# Meeting a Mixed Helical Surface: A Binder for Quinol Monooxygenase YgiN

How does a small protein hold on to a surface that is greasy in one spot and charged in the next? That is the problem posed by this site on YgiN, a quinol monooxygenase from the bacterium Celerinatantimonas. Oily side chains want to be covered and kept from water, while the charged and polar ones beside them lose their water too, and pay for it unless the binder offers something in return.

The binder is a minibinder of 89 residues that meets the target mainly through its β-strands. Every structure and every change in binding described here is a computed prediction, not a measurement.

Target sequence: MLLAPNDTIRVIALAHAKEGQRDALKQAFIQIIDKVRQEDGCLGYQFHVDQSDPNQFLMDEIWRDQAALDKHGQTDYFLNLVKTIEPLLAEPLLVRVFSPIY

Starting binder sequence: GVYFPFELRAPEEEVRRAAEALARAVRAAYGPDVEVIRVSLGRLDLTAWRAPLPDGRTRLSIQLVRNRSPDPSGPDEYLLRIALSREDD

Co-folded model of the target and the binder:
């Protein structure tokens, strides 16, 4: 079962900092990483910076199922993150959500 | 932790009407301290109206949640939730 298409959800979130705001943006994400990784339905949560653009970050996320992602989106610390980063972003946070097909 | 004293799963119009009524009540009670946060995560759309409670440790959140059907012609699901959260320091 785990080797075939399943209910897991992959999320890619791209956060592009305004000039001068990259450290604030980076720290806002880092502050919640441990809490997110401890969520029952979190299977992976890893924060990346673009090798060519130090203001561009990526969060790579894996959730057990849609219910796990839904629960994550309703946590107080995630909602706090969304509010905190809004003025730091050069453009709206880009979030894409994928289901495995192979 | 987080505590959910109220949830309502119902058709869209009923949930939206209840959410708007609760949001108005929260704004009346907490005015400029009310935050509105909107989140989209794939098929999940969430709007939260949040206010800090007077104890300085608890946040009240009214959450309107829409889960779009994976079937384009299928019905979306709607949830109204009240959440109370406290930091355990």
């Amino acid at each position: 079962m785990l080797l075939a298409p399943n209910d897991t959800i992959r999320v890619i979130a791209l956060a592009h900092a305004k000039e001068g705001q990259r450290d604030a943006l980076k720290q806002a994400f880092i502050q919640i990483i441990d809490k997110v990784r401890q969520e029952d339905g979190c299977l992976g949560y890893q924060f990346h910076v673009d090798q060519s653009d130090p203001n561009q970050f990526l969060m790579d996320e894996i959730w057990r199922d849609q219910a796990a992602l839904d629960k994550h989106g309703q946590t107080d610390y995630f909602l706090n993150l969304v509010k905190t980063i809004e003025p730091l972003l050069a453009e709206p946070l880009l979030v894409r959500v994928f289901s495995p097909i192979y | 932790g987080v505590y959910f004293p109220f949830e309502l799963r119902a058709p869209e119009e009923e949930v939206r009407r209840a959410a708007e009524a609760l949001a108005r009540a929260v704004r009346a009670a907490y005015g400029p301290d009310v935050e509105v946060i909107r989140v989209s995560l794939g098929r999940l759309d969430l709007t939260a109206w949040r206010a800090p409670l007077p104890d300085g440790r608890t946040r009240l959140s009214i959450q309107l949640v829409r889960n779009r059907s994976p079937d384009p012609s299928g019905p979306d699901e709607y949830l109204l939730r009240i959440a109370l959260s406290r930091e355990d320091d």

The target's site is mostly helical. Its oily members include L69, F78, L79 and V82, with V95 and V97 on nearby strands. Among them sit the acids D70 and D76, the base K83, and the polar residues Q66, Q74 and N80. Each step below tries one mutation on the baseline, the best design so far. If binding is predicted to improve, the mutation is kept and the baseline moves; otherwise the baseline stands.

## The acidic corner and the leucine contact

Does R to E at position 50, on the binder's strand 3, leave the binding affinity intact?

Result: No, predicted affinity drops, and by a large margin, so the baseline is unchanged. In the baseline, the binder's R50 forms a salt bridge with the target's D76, hydrogen-bonds to N80 and rests against L79. With E50 the model finds no placement of the binder it can trust, so there are no new contacts to read. The likely reason is charge: E50 would set a negative group against the negative D76.

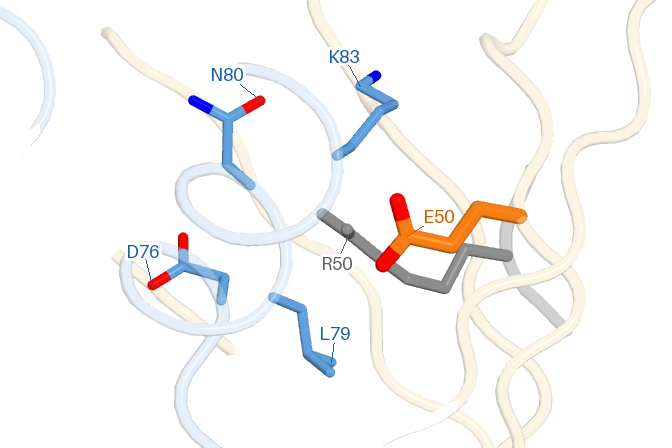
Close-up of R50E, with the old side chain in gray, the new one in orange and the target's D76, L79, N80 and K83 in blue. Dashes in these pictures mark polar contacts in a single prediction; some don't hold up in repeat predictions, and the text doesn't count them.

Would you be able to tell me whether L to A at position 41, on strand 2, damages the interface between this binder and the target?

Result: Yes, binding is predicted to suffer, plainly, and the starting design remains the baseline. L41 lies against the target's L69, one oily side chain covering another. With A41 the predicted complex again loses any dependable arrangement. Alanine is still nonpolar but much smaller, so it probably leaves L69 poorly covered.

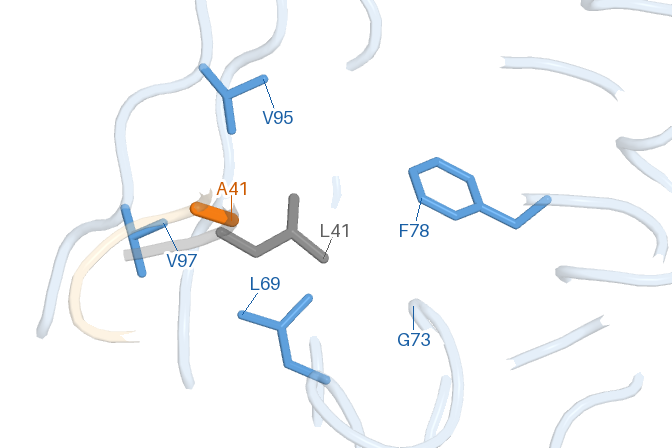
Close-up of L41A, with the target's L69, G73, F78, V95 and V97.

## The glutamine stretch and the lysine edge

Tell me whether L to T at position 46, on strand 3, leaves the binder binding the target better or worse than the baseline.

Result: Neither; predicted binding looks about equal, and the mutation is not carried forward. L46 sits against the target's Q74, whereas the smaller, more polar T46 hardly reaches it. Other contacts shift as well. The binder's V2 now meets T75, F4 meets Q74, and Q63 hydrogen-bonds to the Q74 side chain, while I37 loses V82 and R81 loses its hydrogen bond to Q74. Perhaps these gains and losses roughly cancel.

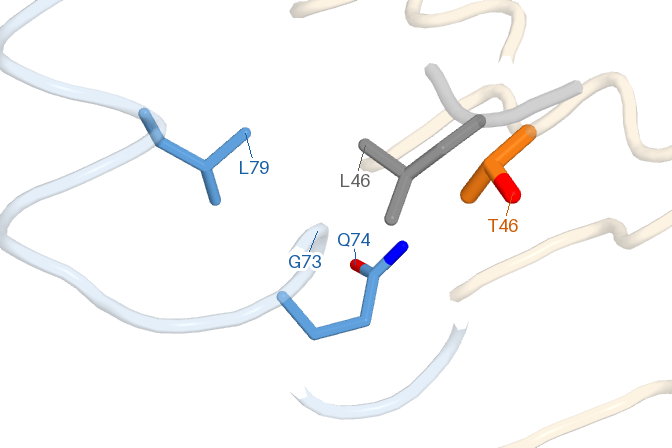
Close-up of L46T, with the target's G73, Q74 and L79.

Characterise the effect of E to R at position 35, on strand 2, on binding to the target.

Result: Strongly unfavourable: binding is predicted to suffer badly, and the baseline stays put. E35 makes only a marginal contact with the target's K83, so the contact alone would not suggest so large a loss. With R35 the model cannot settle on a credible pose. Charge offers a plausible explanation, since the mutation replaces a negative neighbour of K83 with a positive one.

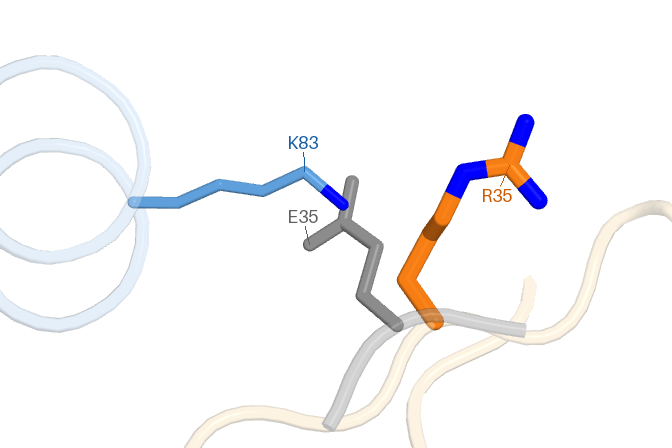
Close-up of E35R, with the target's K83.

If you tried Q to L at position 63, on strand 4, what outcome for binding would you anticipate?

Result: An improvement, according to the prediction, so L63 joins the baseline. Q63 hydrogen-bonds to the backbone of the target's Q74 and also packs against that residue. L63 gives up the hydrogen bond but keeps the packing. Elsewhere, the binder's I37 gains contact with K83 and A48 gains contact with L79. One inference is that a nonpolar side chain costs less to bury here than glutamine does, enough to outweigh the lost hydrogen bond.

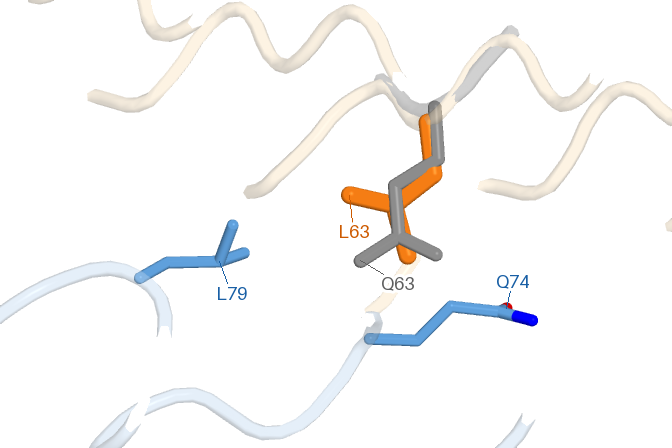
Close-up of Q63L, with the target's Q74 and L79.

## The oily face of strand 2

Does L to V at position 41 leave the binding affinity of the binder intact?

Result: No, affinity is predicted to drop, plainly, and the baseline with L63 is retained. In this baseline L41 touches the target's L69, F78 and V95. V41 keeps only L69, and the binder's A48 also loses its contact with L79. Valine is as oily in kind as leucine but shorter, so the missing reach probably matters. The same reading suits the alanine tried earlier at this position.

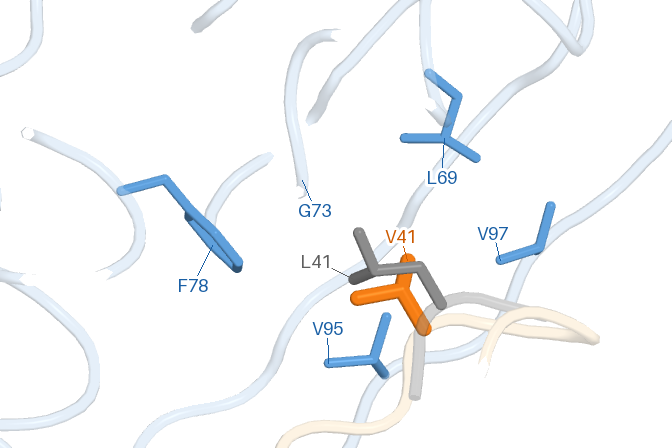
Close-up of L41V, with the target's L69, G73, F78, V95 and V97.

Would you be able to tell me whether I to E at position 37, also on strand 2, damages the interface?

Result: Yes, binding is predicted to suffer severely, and the mutation is dropped. I37 packs against the target's L79 and V82 and the side chain of K83. With E37 there is no pose the model stands behind. K83 might seem to invite a negative partner, but the oily L79 and V82 are here too, and burying a charge against them is likely to be costly.

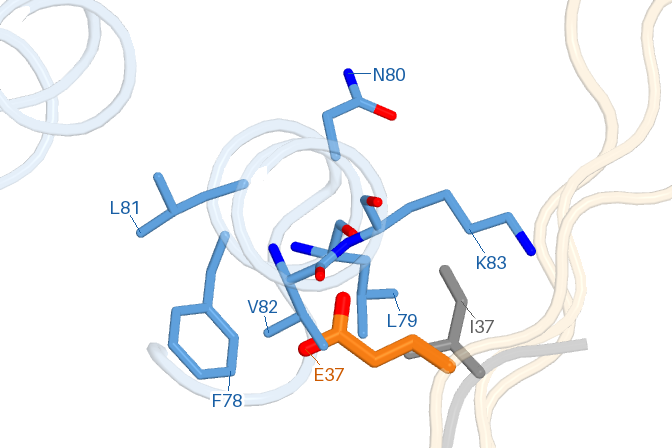
Close-up of I37E, the variant laid onto the earlier design's pose, with the target's F78, L79, N80, L81, V82 and K83.

## D76, L79 and the nearby glutamine

Tell me whether R to G at position 50 leaves the binder binding the target better or worse than the baseline.

Result: Worse, and by a wide margin in the prediction, so R50 stays. The arginine again bridges to the target's D76, hydrogen-bonds to N80 and covers L79. Glycine has no side chain with which to do any of this, and the modelled complex loses its definite placement. Unlike glutamate, glycine brings no repulsive charge, which suggests that losing arginine's own contributions is damaging in itself.

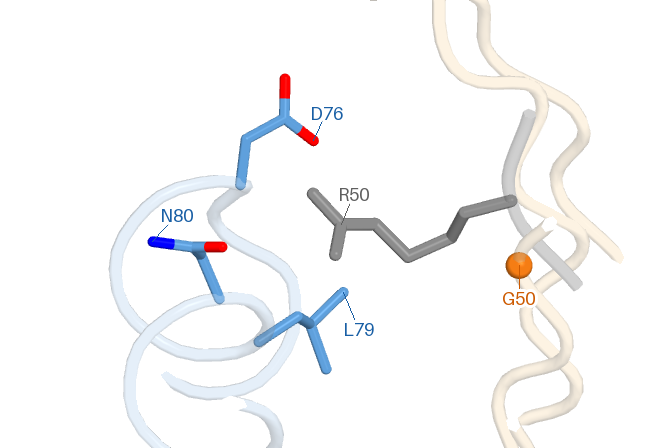
Close-up of R50G, with the target's D76, L79 and N80.

Characterise the effect of A to I at position 48, on strand 3, on binding to the target.

Result: Very unfavourable: predicted binding falls sharply, and A48 remains in the baseline. Curiously, the mutated residue keeps its own contact, since both A48 and I48 pack against the target's L79. The losses are among its neighbours: I37 leaves K83, R50 no longer packs against L79, and V65 leaves Q74. R81 does gain packing against Q74. The bulkier isoleucine may crowd this spot and disturb the residues around it.

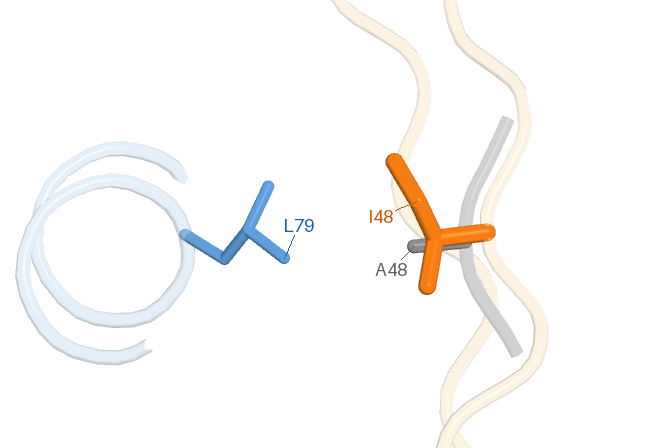
Close-up of A48I, with the target's L79.

If you tried R to E at position 81, on strand 5, what outcome for binding would you anticipate?

Result: A steep decline, as predicted, and the mutation is not kept. R81 hydrogen-bonds to the target's Q74; with E81, no reliable pose emerges. One lost hydrogen bond hardly accounts for so large an effect. The reversal of charge may add to it, because this site already carries the acids D70 and D76 and is unlikely to welcome another negative group.

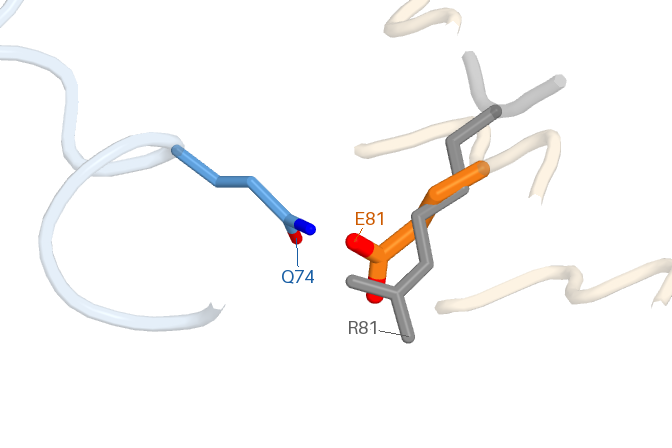
Close-up of R81E, with the target's Q74.

Does S to A at position 85, also on strand 5, leave the binding affinity of the binder intact?

Result: Yes, predicted affinity is about the same, and the baseline keeps its serine. S85 hydrogen-bonds to the target's D76 and packs against it. A85 retains the packing but cannot make the hydrogen bond, and the binder's A48 loses its touch on L79. R50 still bridges to D76, which may be why the serine's hydrogen bond can be spared.

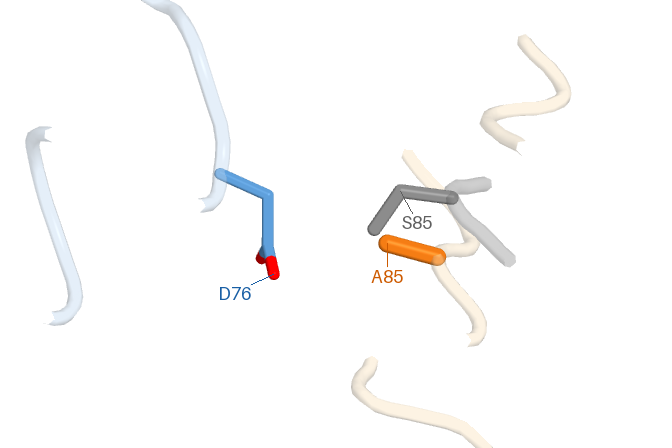
Close-up of S85A, with the target's D76.

## Along the helix from D70 to K83

Would you be able to tell me whether L to F at position 44, on strand 3, damages the interface?

Result: No, it likely benefits binding: the prediction is a plain improvement, and F44 enters the baseline beside L63. L44 packs only against the target's D70, while F44 covers D70, G73 and Q74. There is a price, as L46 loses Q74 and A48 loses L79. The larger aromatic side chain probably helps by spanning more of this stretch of helix.

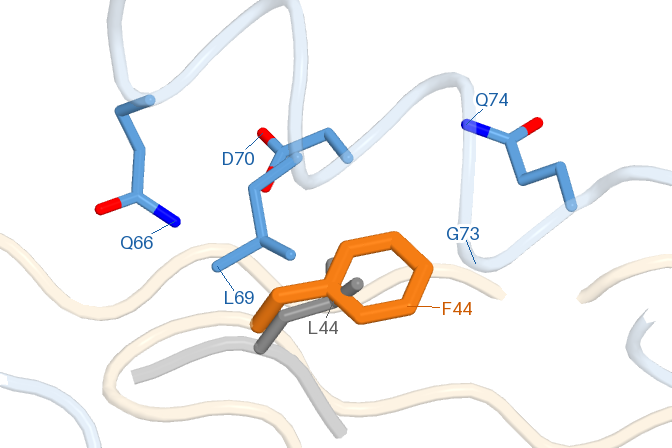
Close-up of L44F, with the target's Q66, L69, D70, G73 and Q74.

Tell me whether R to F at position 50 leaves the binder binding the target better or worse than the baseline.

Result: Much worse, the prediction says, so the arginine holds its place. In this baseline R50 bridges to the target's D76, hydrogen-bonds to that residue's backbone and to N80, and packs against L79. F50 keeps only L79. The binder's E35 gains a salt bridge with K83, but R59 comes near that same lysine with a like charge, and S85 stops packing against D76. An aromatic ring can cover L79, yet it cannot answer the charge on D76, which is the likely weakness.

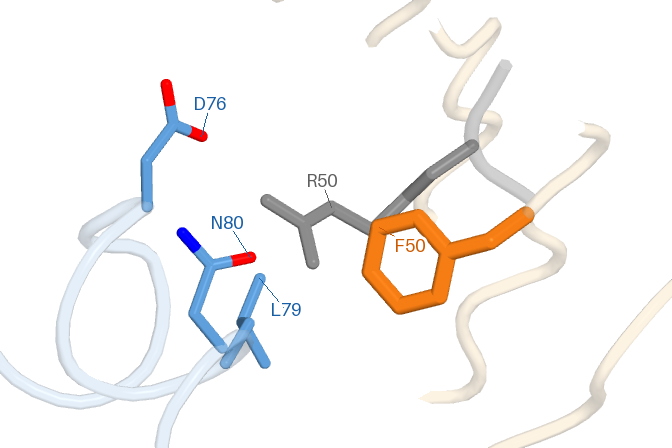
Close-up of R50F, with the target's D76, L79 and N80.

Characterise the effect of E to D at position 35 on binding to the target.

Result: Neutral: predicted binding is essentially unaltered, and E35 stays in the baseline. Both E35 and D35 pack against the target's K83. Around them, I37 loses its contact with K83, and the binder's E87 comes close to D76, negative near negative. Since aspartate keeps the negative charge, it seems to be tolerated where arginine was not.

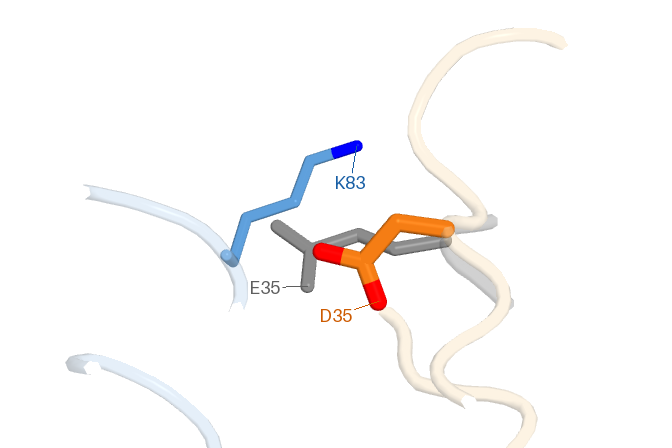
Close-up of E35D, with the target's K83.

If you tried A to R at position 83, on strand 5, what outcome for binding would you anticipate?

Result: An improvement, by prediction, and R83 is carried forward with L63 and F44. A83 has no steady contact with the target. R83 forms a salt bridge with D76 and a hydrogen bond to the backbone of Q74. L46 also regains its packing on Q74, though S85 gives up its packing on D76. The gain plausibly comes from placing a positive charge within reach of an acid.

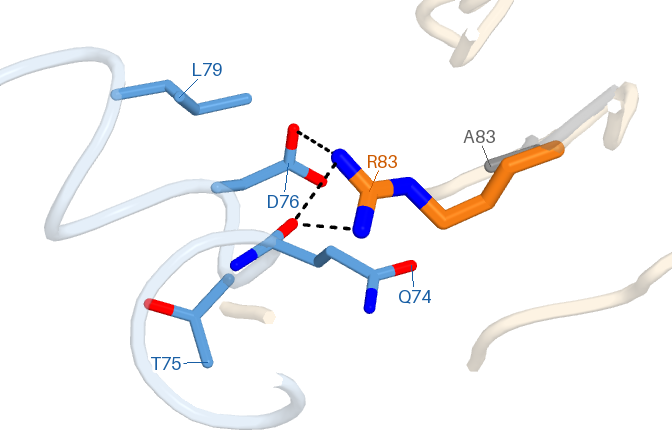
Close-up of A83R, with the target's Q74, T75, D76 and L79.

Does R to M at position 50 leave the binding affinity of the binder intact?

Result: No, affinity is predicted to drop, plainly, and R50 is retained. M50 still packs against the target's L79 but loses the salt bridge with D76 and the hydrogen bond to N80. The binder's V39 gains V82, while L46 loses Q74. Methionine is long and oily but uncharged, so it likely fails for want of charge, even with R83 now also bridging to D76.

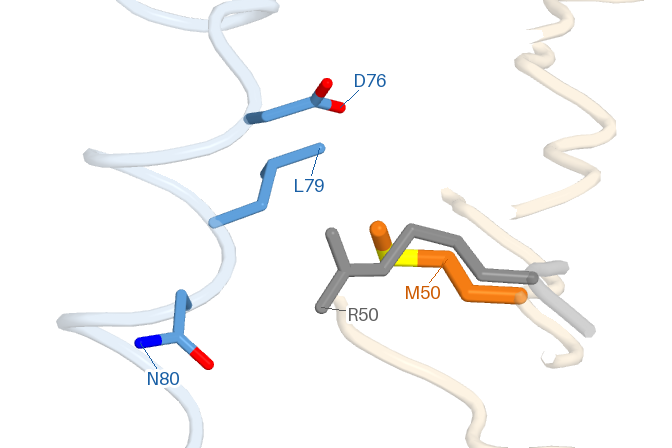
Close-up of R50M, with the target's D76, L79 and N80.

Would you be able to tell me whether I to V at position 37 damages the interface?

Result: No, binding likely holds at about the same level, and the baseline keeps I37. I37 packs against the target's L79 and V82. V37 does the same and adds K83, and the backbone of the neighbouring V36 gains a hydrogen bond to K83. Valine is a little smaller but equally nonpolar, which appears to be enough here.

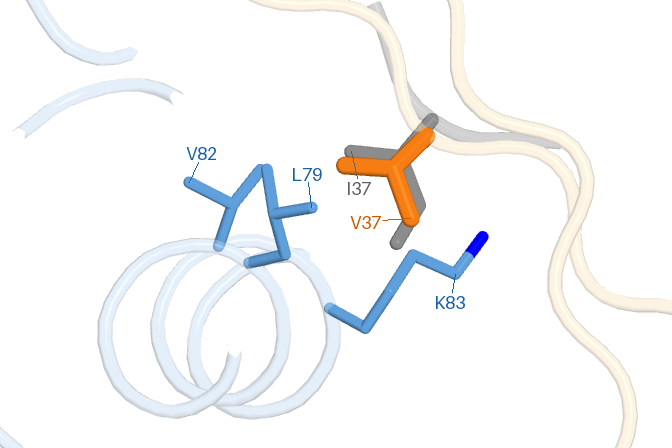
Close-up of I37V, with the target's L79, V82 and K83.

The best design overall is therefore the start with three mutations, Q63L, L44F and A83R, and its predicted binding is far better than that of the starting design.

Final binder sequence: GVYFPFELRAPEEEVRRAAEALARAVRAAYGPDVEVIRVSLGRFDLTAWRAPLPDGRTRLSILLVRNRSPDPSGPDEYLLRIRLSREDD

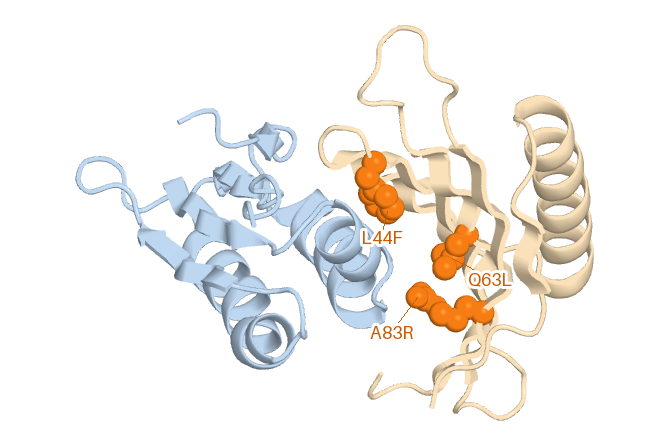
The whole final complex, with the target in pale blue, the binder in pale orange and the side chains that differ from the start as orange spheres.

## What this target wants from a binder

The predictions favor an oily centre with positive charge beside it. At position 50, facing the target's D76, L79 and N80, they favor arginine: glutamate, glycine, phenylalanine and methionine all lose, and covering L79 alone does not rescue the last two. Arginine at position 83 gives D76 a second positive partner. Position 81 also favors arginine over glutamate, though the contacts explain that only in part.

On strand 2, position 41 wants leucine's full size against L69 and its neighbours, since both valine and alanine fall short. Position 37 wants a branched oily side chain over L79 and V82, and valine serves about as well as isoleucine, while glutamate does not. Position 35, near K83, accepts either acid but not arginine.

Along the stretch from D70 to Q74, the predictions favor phenylalanine at position 44 and leucine at position 63. Position 48 should stay small, as isoleucine there goes with wider losses. Positions 46 and 85 look more forgiving, given that threonine and alanine, respectively, changed little. V65 and N67 touch Q74 and D70 in the final model but were never mutated, so their importance remains open.

What to avoid follows from the same chemistry: negative charge near D76 or over the oily centre, positive charge beside K83, and extra bulk where the fit is already close.